The target is a tetratricopeptide repeat protein from Bacteroides.

Target sequence: MRVRHTKLLSLLFSLTTILLHAGEIPTDTLLAHFYNRAANLMEEGHYDEAQRSFDSAFATRNVKHSFMYPILLNEQATLLVYVGKTEEAFAMKKKCAPLPAADK

Starting nanobody, numbered sequentially along the chain: QVQLVESGGGSVQPGGSLRLSCVVSGYSFTVRASGWFRQVPGKGLEWVSGIYVDSGSTYYADSVKGRFTISQDNAKNTVYLQMNSLKPEDTAMYYCAAFGSTVSSPISRIYWGKGTQVTVSS

Backbone model:
């Protein structure tokens, strides 16, 4: 049974395009991609793959300035609990940084 | 089912204004943050603005600061984007996003609307 090449090629092309244009792609676009992938993998129980997607999110340039950064920290902590790393999860939740400065 | 329904898009001339609305619904859905993203055909999804439900803190991309205002009406489960001083560069499909969870899906995740088109042209 063959895997459909079109869907797999489309996914690989999207990731390649993001990497090739990383300096032009807004940080939050990359983070939304990596986070939703991690969340889906967590719901499927694929925790190692979910961790790799979180690692990609945290490696994104300027991640700490993103609206999504506190979300990433909290959900990374949730994954750590799922894999039995409760001390690391607790330390991660303590590092929930404030959001980027609010416009007033 | 979690559903996000955008409205308020349309065509305006440069310098005009539009107000986008997003009604968020779903049994047992708890929203923690909401926001707006936009996409120009052939380009990636760009974050525009966000709001955290508990703190009410608002955040904006540099390209829209001073022109766009995000707000929420928690009683109506609605988030708004007031867009003033619109430019041709703001032409895009605008998507509402909500971060939250349900009883049946307790891992919080981002849910997306179907989008509403905004076109700014002479």
């Amino acid at each position: 049974m063959r895997v459909r090449h079109t869907k797999l090629l489309s996914l690989l092309f999207s990731l390649t395009t993001i990497l090739l244009h990383a300096g032009e792609i807004p940080t939050d676009t990359l983070l939304a991609h990596f986070y939703n992938r991690a969340a889906n993998l967590m719901e499927e129980g694929h925790y190692d793959e979910a961790q790799r997607s979180f690692d990609s999110a945290f490696a994104t340039r300027n991640v700490k300035h993103s609206f999504m950064y506190p979300i990433l920290l909290n959900e990374q902590a949730t994954l750590l609990v799922y894999v039995g790393k409760t001390e690391e999860a607790f330390a991660m939740k303590k590092k929930c940084a404030p959001l980027p400065a609010a416009d007033k | 089912q979690v559903q996000l329904v955008e409205s308020g898009g349309g065509s305006v001339q440069p310098g005009g204004s539009l107000r986008l609305s997003c009604v968020v619904s779903g049994y047992s859905f708890t929203v923690r943050a909401s926001g707006w993203f936009r996409q120009v055909p052939g380009k990636g999804l760009e974050w525009v603005s966000g709001i955290y439900v508990d703190s009410g803190s608002t955040y904006y991309a540099d390209s829209v600061k001073g022109r766009f205002t995000i707000s929420q009406d928690n009683a109506k489960n609605t988030v708004y984007l007031q867009m003033n001083s619109l430019k041709p560069e703001d032409t895009a499909m605008y998507y509402c996003a909500a971060f939250g969870s349900t009883v049946s899906s307790p891992i919080s995740r981002i849910y997306w609307g179907k989008g509403t088109q905004v076109t700014v042209s002479s």

All structures here were computed rather than measured, and so was every gain, loss or lack of change in binding.

## Trial 1: Y52S and S105W

Swapping Y52S in CDR2 and S105W in CDR3 was predicted to impair binding. In the starting nanobody, Y52 hydrogen-bonded to the backbone of target F67 and lay against target F67, I71 and L99, while S105 only grazed target E43. The variant could not be placed with confidence. Serine is probably too short to replace the tyrosine, though the bulky tryptophan may also have interfered. The starting design remained the incumbent.

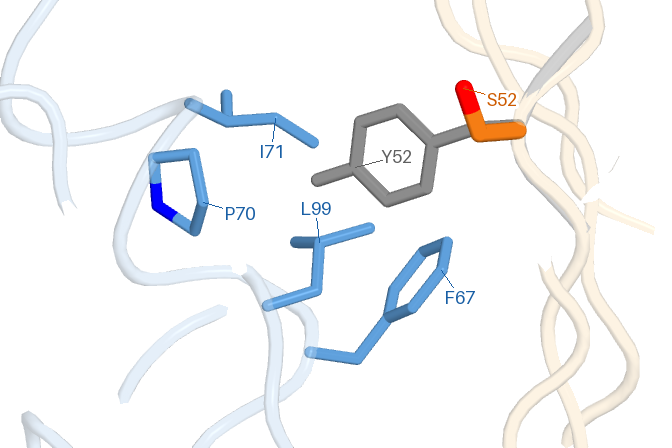
Y52S laid onto the earlier pose near target F67, P70, I71 and L99, with the old side chain gray, the new one orange and target residues blue. Only one of the repeated predictions is pictured each time, with dashes for its possible hydrogen bonds; some don't hold up in repeat predictions, and the text doesn't count them.

## Trial 2: D54S and S55L

With the CDR2 swaps D54S and S55L, the modelled interaction got much stronger. Position 54 made no lasting contact before or after, and the new L55 merely brushed target K104. Elsewhere, binder F37 picked up target D28 as binder W47 lost it, and binder R109 settled against target A39 and N40.

Removing a charge and adding a hydrophobic side chain may have altered how the loop sat, but the local contacts do not explain so large a gain. Both swaps were carried forward in the new incumbent.

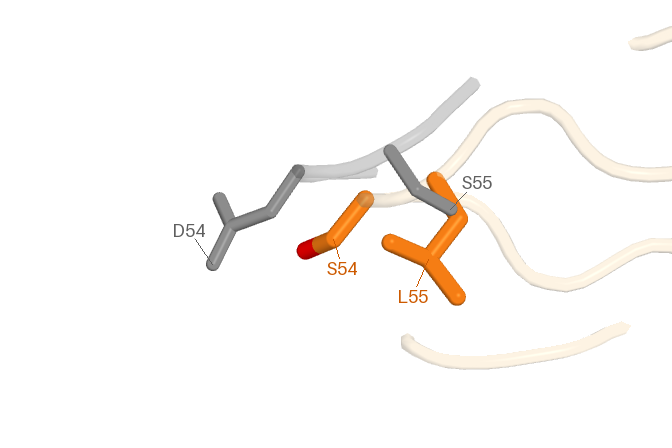
S55L and D54S, with no target residue close enough to be drawn.

## Trial 3: F99W, R109H and I110Y

Together, the CDR3 swaps F99W, R109H and I110Y were expected to reduce affinity. The binder's W99 kept the phenylalanine's contacts with target Y35, I71 and E75 and added a hydrogen bond to Y35. Its H109 still hydrogen-bonded to target N40 but lacked arginine's salt bridge to target E43, and its Y110 gave up isoleucine's contact with target Y35.

Histidine is shorter than arginine and usually uncharged, so the missing bridge is a plausible cost, although no swap was isolated. The incumbent stayed.

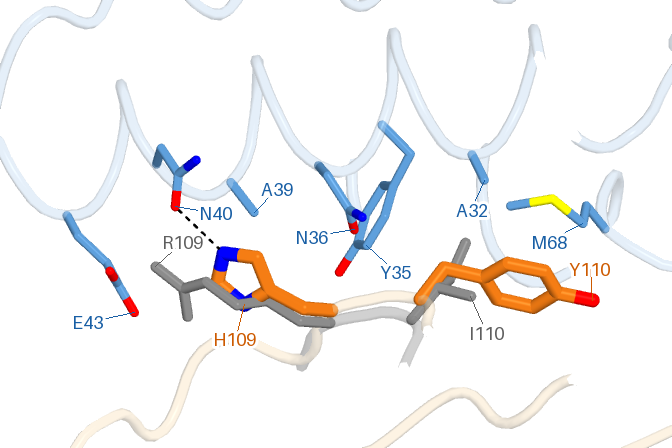
R109H and I110Y among target A32, Y35, N36, A39, N40, E43 and M68.

## Trial 4: Y52T, S104E and P106E

Combining Y52T with the CDR3 swaps S104E and P106E was predicted to destabilize the complex severely. No reliable binding arrangement emerged. In the incumbent, Y52 spanned target F67, P70, I71 and L99, a surface threonine could hardly cover. Binder S104 and P106 both sat at the fringe of target E43, so glutamates there may have added charge repulsion. None of the swaps was kept.

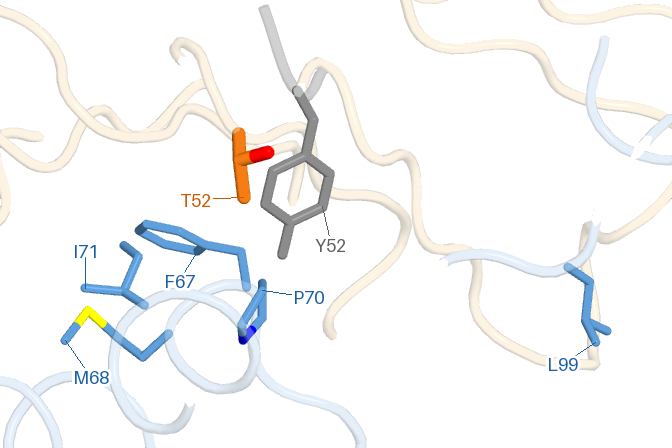
Y52T beside target F67, M68, P70, I71 and L99.

## Trial 5: Y52K, T58D and S105T

The modelled interaction became far weaker with Y52K, T58D and S105T. Lysine offered a flexible, charged chain where tyrosine had laid a flat ring against a nonpolar patch, a likely mismatch. Binder T58, in CDR2, had no regular partner, while S105 hydrogen-bonded to target E43 in the incumbent. Threonine retains a hydroxyl, but the variant's placement was too uncertain to tell whether that bond survived. The incumbent held.

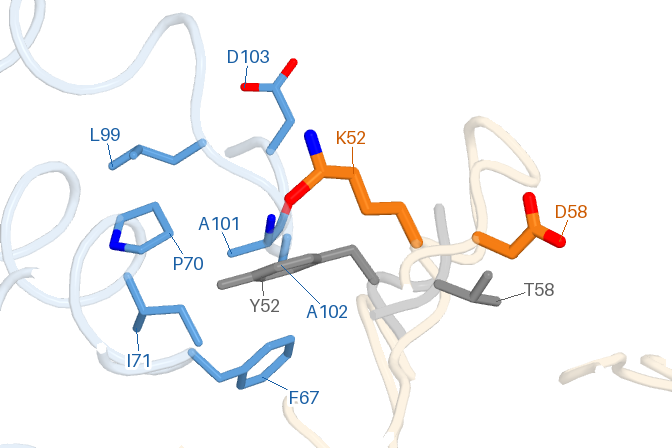
Y52K and T58D, with target F67, P70, I71, L99 and A101 to D103.

## Trial 6: I107K and S108M

A sharp drop in affinity was expected from I107K and S108M, neighbours in CDR3. The binder's I107 had rested on target A39, M42 and E43, and S108 had hydrogen-bonded through its backbone to target Y35. The variant had no dependable pose.

Lysine might seem a good partner for E43, but it would also put a charge against alanine and methionine. Methionine at binder position 108 could have crowded the loop's close approach to the helix. Both swaps were dropped.

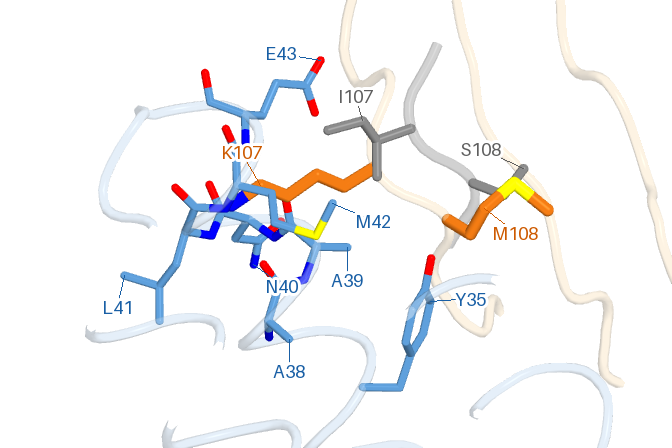
I107K and S108M laid onto the earlier pose, beside target Y35 and A38 to E43.

## Trial 7: Y52V, F99M and R109S

The set Y52V, F99M and R109S was predicted to impair binding heavily. Each swap changed a working side chain on the binder. Valine could not supply Y52's hydrogen bond, methionine lacked the ring that F99 set against target Y35 and I71, and serine could not replace R109's salt bridge to target E43. Without a trustworthy model of the complex, the loss could not be divided among them. The incumbent was unchanged.

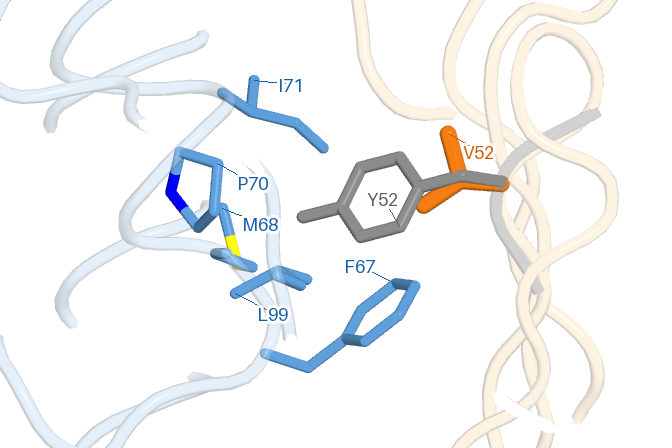
Y52V laid onto the earlier pose, near target F67, M68, P70, I71 and L99.

## Trial 8: S108M and I110V

Pairing S108M with I110V made the modelled interaction much weaker. The incumbent's I110 nestled against target A32, Y35 and M68, with a backbone hydrogen bond to target N36. Valine is only one carbon smaller, yet the variant found no convincing pose. S108M was shared with trial 6, which casts suspicion on the methionine, although it was never tried alone. Neither swap was retained.

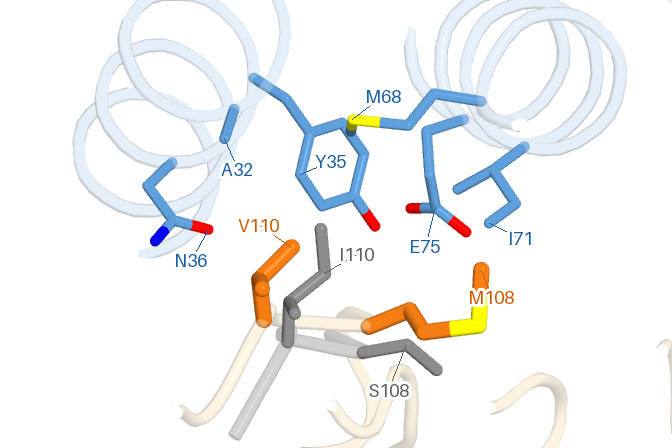
I110V and S108M near target A32, Y35, N36, M68, I71 and E75.

## Trial 9: S34W and R109Q

S34W in CDR1, together with R109Q, was predicted to destabilize the complex. Binder position 34 only skimmed target F67, whether serine or tryptophan. Glutamine at 109 preserved the hydrogen bond to target N40 and the contact with target A39, but lost the salt bridge to target E43.

This echoed trial 3 and suggests that hydrogen bonding alone does not replace arginine's positive charge, though the tryptophan may have carried its own cost. The incumbent remained.

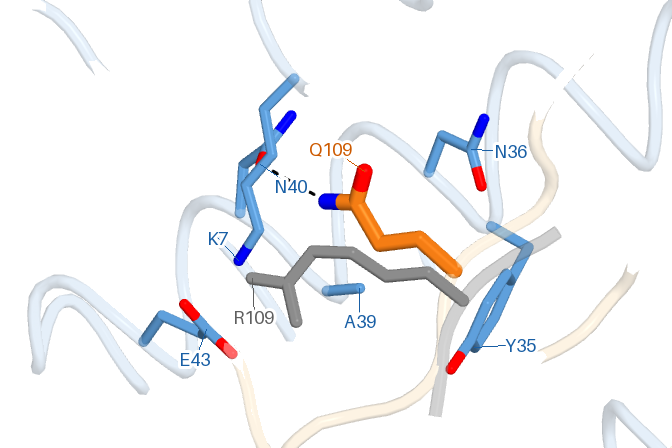
R109Q with target K7, Y35, N36, A39, N40 and E43.

## Trial 10: Y52W and Y59F

The CDR2 swaps Y52W and Y59F were expected to reduce affinity greatly. Both binder tyrosines had leaned on target F67 and L99, and both replacements were aromatic, but the resulting pose was unreliable. Tryptophan has a larger ring and presents its hydrogen-bond donor in a different place, so it may have missed the backbone of target F67. The hydroxyl removed at binder position 59 could also have mattered. Both tyrosines stayed.

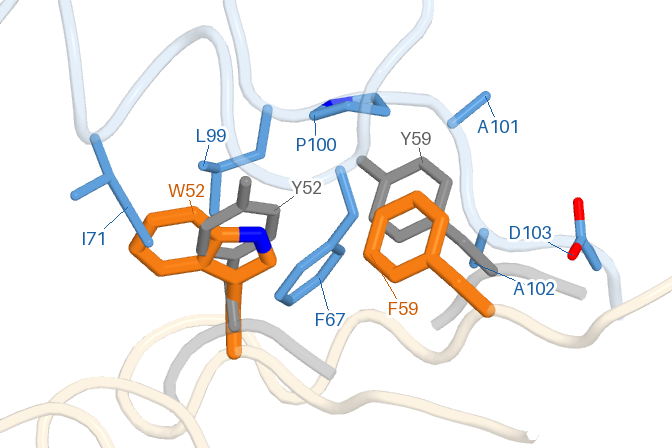
Y52W and Y59F near target F67, I71 and L99 to D103.

## Trial 11: S28T, R32Y and S34L

The CDR1 swaps S28T, R32Y and S34L were predicted to improve binding. The binder's R32 had formed a salt bridge with target E75, whereas Y32 only lightly touched target N74 and P100. Binder position 28 still had no consistent partner, and L34 just grazed target F67, as serine had.

The pose shifted, however. Binder A33 and F99 gained contact with target F67, and binder W47 regained target D28. Binder F99 let go of target E75, and binder S105 lost its hydrogen bond to target E43. Better nonpolar packing around F67 may have outweighed the lost polar contacts. This variant became the incumbent, with all three swaps.

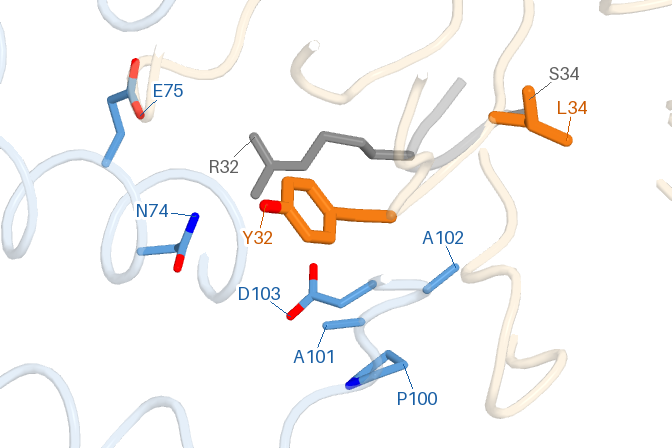
R32Y and S34L, with target N74, E75 and P100 to D103.

## Trial 12: I51V and Y52R

With I51V and Y52R in CDR2, the modelled interaction weakened drastically. Binder I51 had been marginally in touch with target F67, while Y52 still bonded to that residue's backbone and covered target F67, P70 and I71. The variant could not be positioned reliably. Arginine can donate hydrogen bonds, but its charge probably suited this nonpolar surface poorly, making it a likelier cause than the modest trim at 51. The incumbent stood.

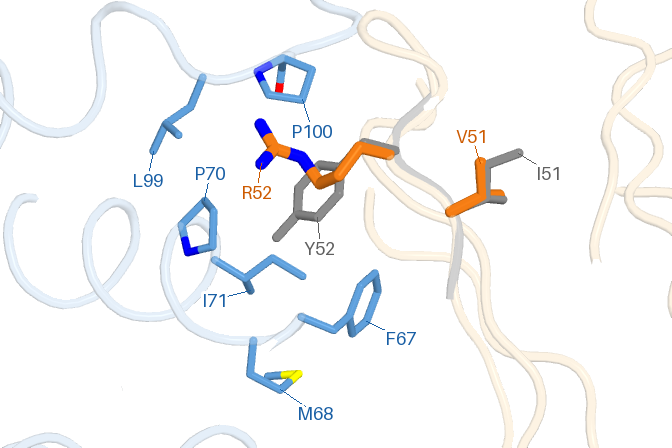
Y52R and I51V laid onto the earlier pose, near target F67, M68, P70, I71, L99 and P100.

## Trial 13: Y52F and S108A

Y52F and S108A, each removing only a hydroxyl, were predicted to destabilize the complex strongly. No credible pose resulted. Phenylalanine kept the ring but could not hydrogen-bond to the backbone of target F67. Binder S108 had bonded to target Y35 and E75 through its backbone, which alanine retains, although the serine side chain may have helped shape the loop. The result points toward Y52's hydroxyl without isolating it. Both swaps were set aside.

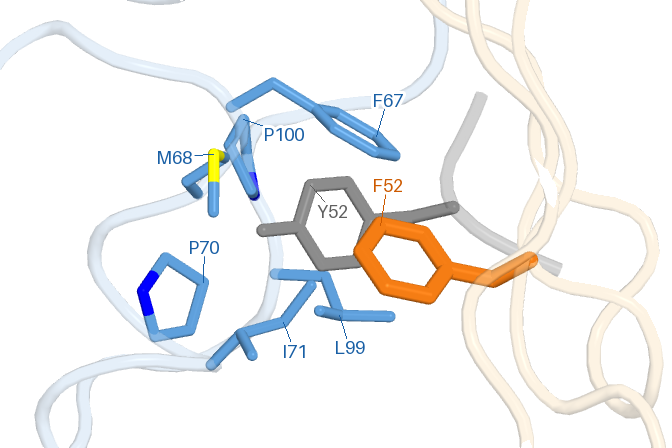
Y52F beside target F67, M68, P70, I71, L99 and P100.

## Trial 14: T30D and Y52E

Introducing T30D in CDR1 along with Y52E was expected to reduce affinity steeply. The variant's position on the target was uncertain. Binder T30 had lain at the edge of target A102 and D103, where an aspartate might be repelled. Glutamate at binder position 52 would have replaced the ring with a negative charge beside target F67, P70 and I71, probably another poor match. The incumbent carried on.

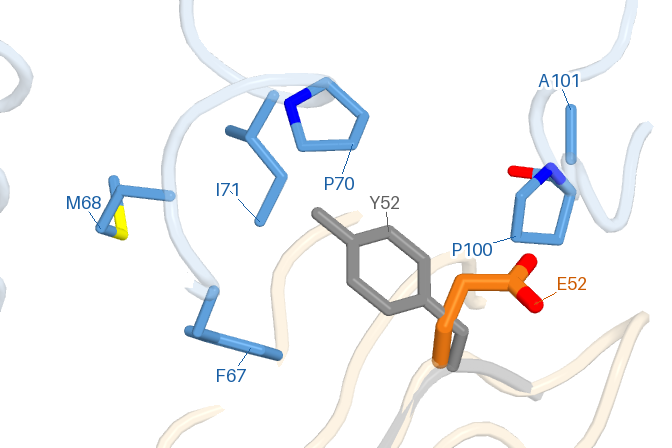
Y52E near target F67, M68, P70, I71, P100 and A101.

## Trial 15: V31R and S57D

The modelled interaction got stronger with V31R in CDR1 and S57D in CDR2. Binder V31 had shared a backbone-to-backbone hydrogen bond with target A102, but R31 held no persistent contact, and neither serine nor aspartate did at 57.

The gains appeared elsewhere: binder Y32 met target I71, and framework residues F37 and Y95 met target F13 and L9, respectively. Binder R109 lost its contact with target A39. The added hydrophobic packing may account for the result, though the contacts do not show how the swaps produced it. Both joined the incumbent.

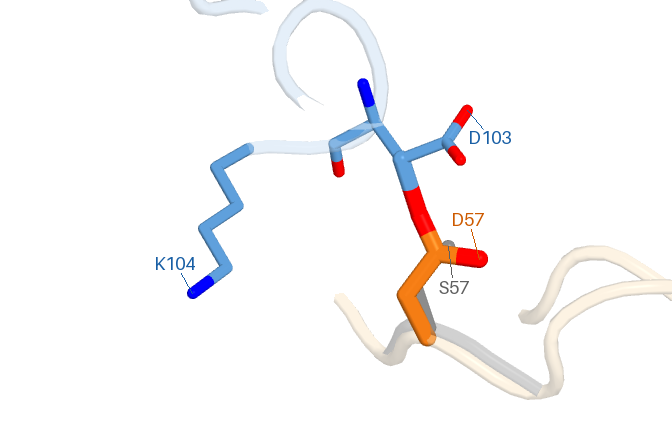
S57D near target D103 and K104, with the earlier binder laid onto the variant's pose.

## Trial 16: F99Y and I107S

The CDR3 swaps F99Y and I107S were predicted to impair binding severely. The incumbent's F99 sat among target Y35, F67, M68 and I71, while its I107 lay against target A39, M42, E43 and Y82. The variant yielded no well-defined complex. The added hydroxyl at 99 may have fitted badly, and serine at 107 would have removed most of a hydrophobic side chain. Neither swap was adopted.

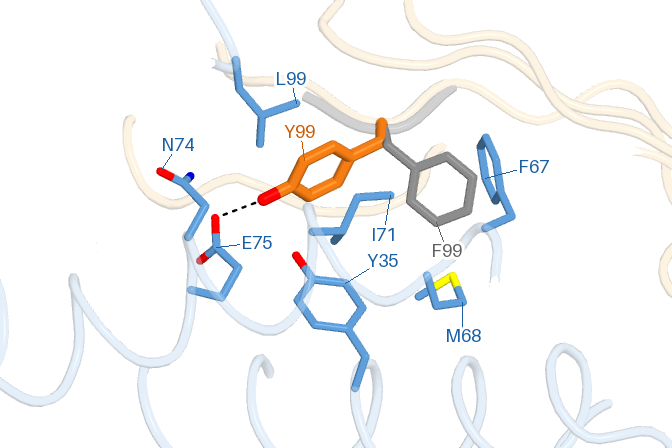
F99Y among target Y35, F67, M68, I71, N74, E75 and L99.

## The final design

The best design came from trial 15 and carried S28T, V31R, R32Y, S34L, D54S, S55L and S57D. Its interface was modelled with confidence, and it was predicted to bind much more strongly than the starting nanobody.

Final sequence: QVQLVESGGGSVQPGGSLRLSCVVSGYTFTRYALGWFRQVPGKGLEWVSGIYVSLGDTYYADSVKGRFTISQDNAKNTVYLQMNSLKPEDTAMYYCAAFGSTVSSPISRIYWGKGTQVTVSS

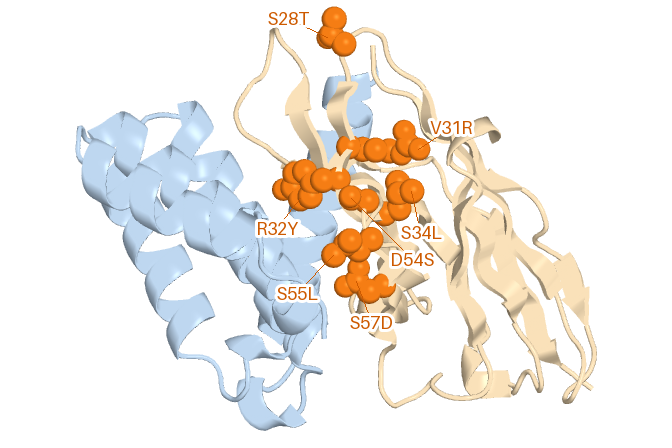
The final complex, with the target pale blue, the binder pale orange and side chains that differ from the start as orange spheres.

## What this target wants

The predictions favor nonpolar and aromatic side chains around target F67 and I71, supplied by binder Y32, A33, W47, Y52, Y59 and F99. Tyrosine at 52 appears especially well suited, combining a ring with a hydrogen bond to the backbone of F67. Every variant that replaced it fared worse, though each carried other swaps.

Along the target helix from Y35 to E43, the models favor isoleucine at binder positions 107 and 110, serine at 108 with its backbone bonded to target Y35 and E75, and arginine at 109 to reach target N40 and E43. The framework contributes too: binder F37, L45, Y95 and W112 cover target T6, L9 and F13 between them.

The predicted gains all came from combined swaps at peripheral CDR1 and CDR2 positions, including L55, which ended up against target P100. The binder's salt bridge to target E75 was dispensable. The predictions argue against replacing Y52, putting polar residues at 107, adding bulk at 108 or removing the positive charge at 109.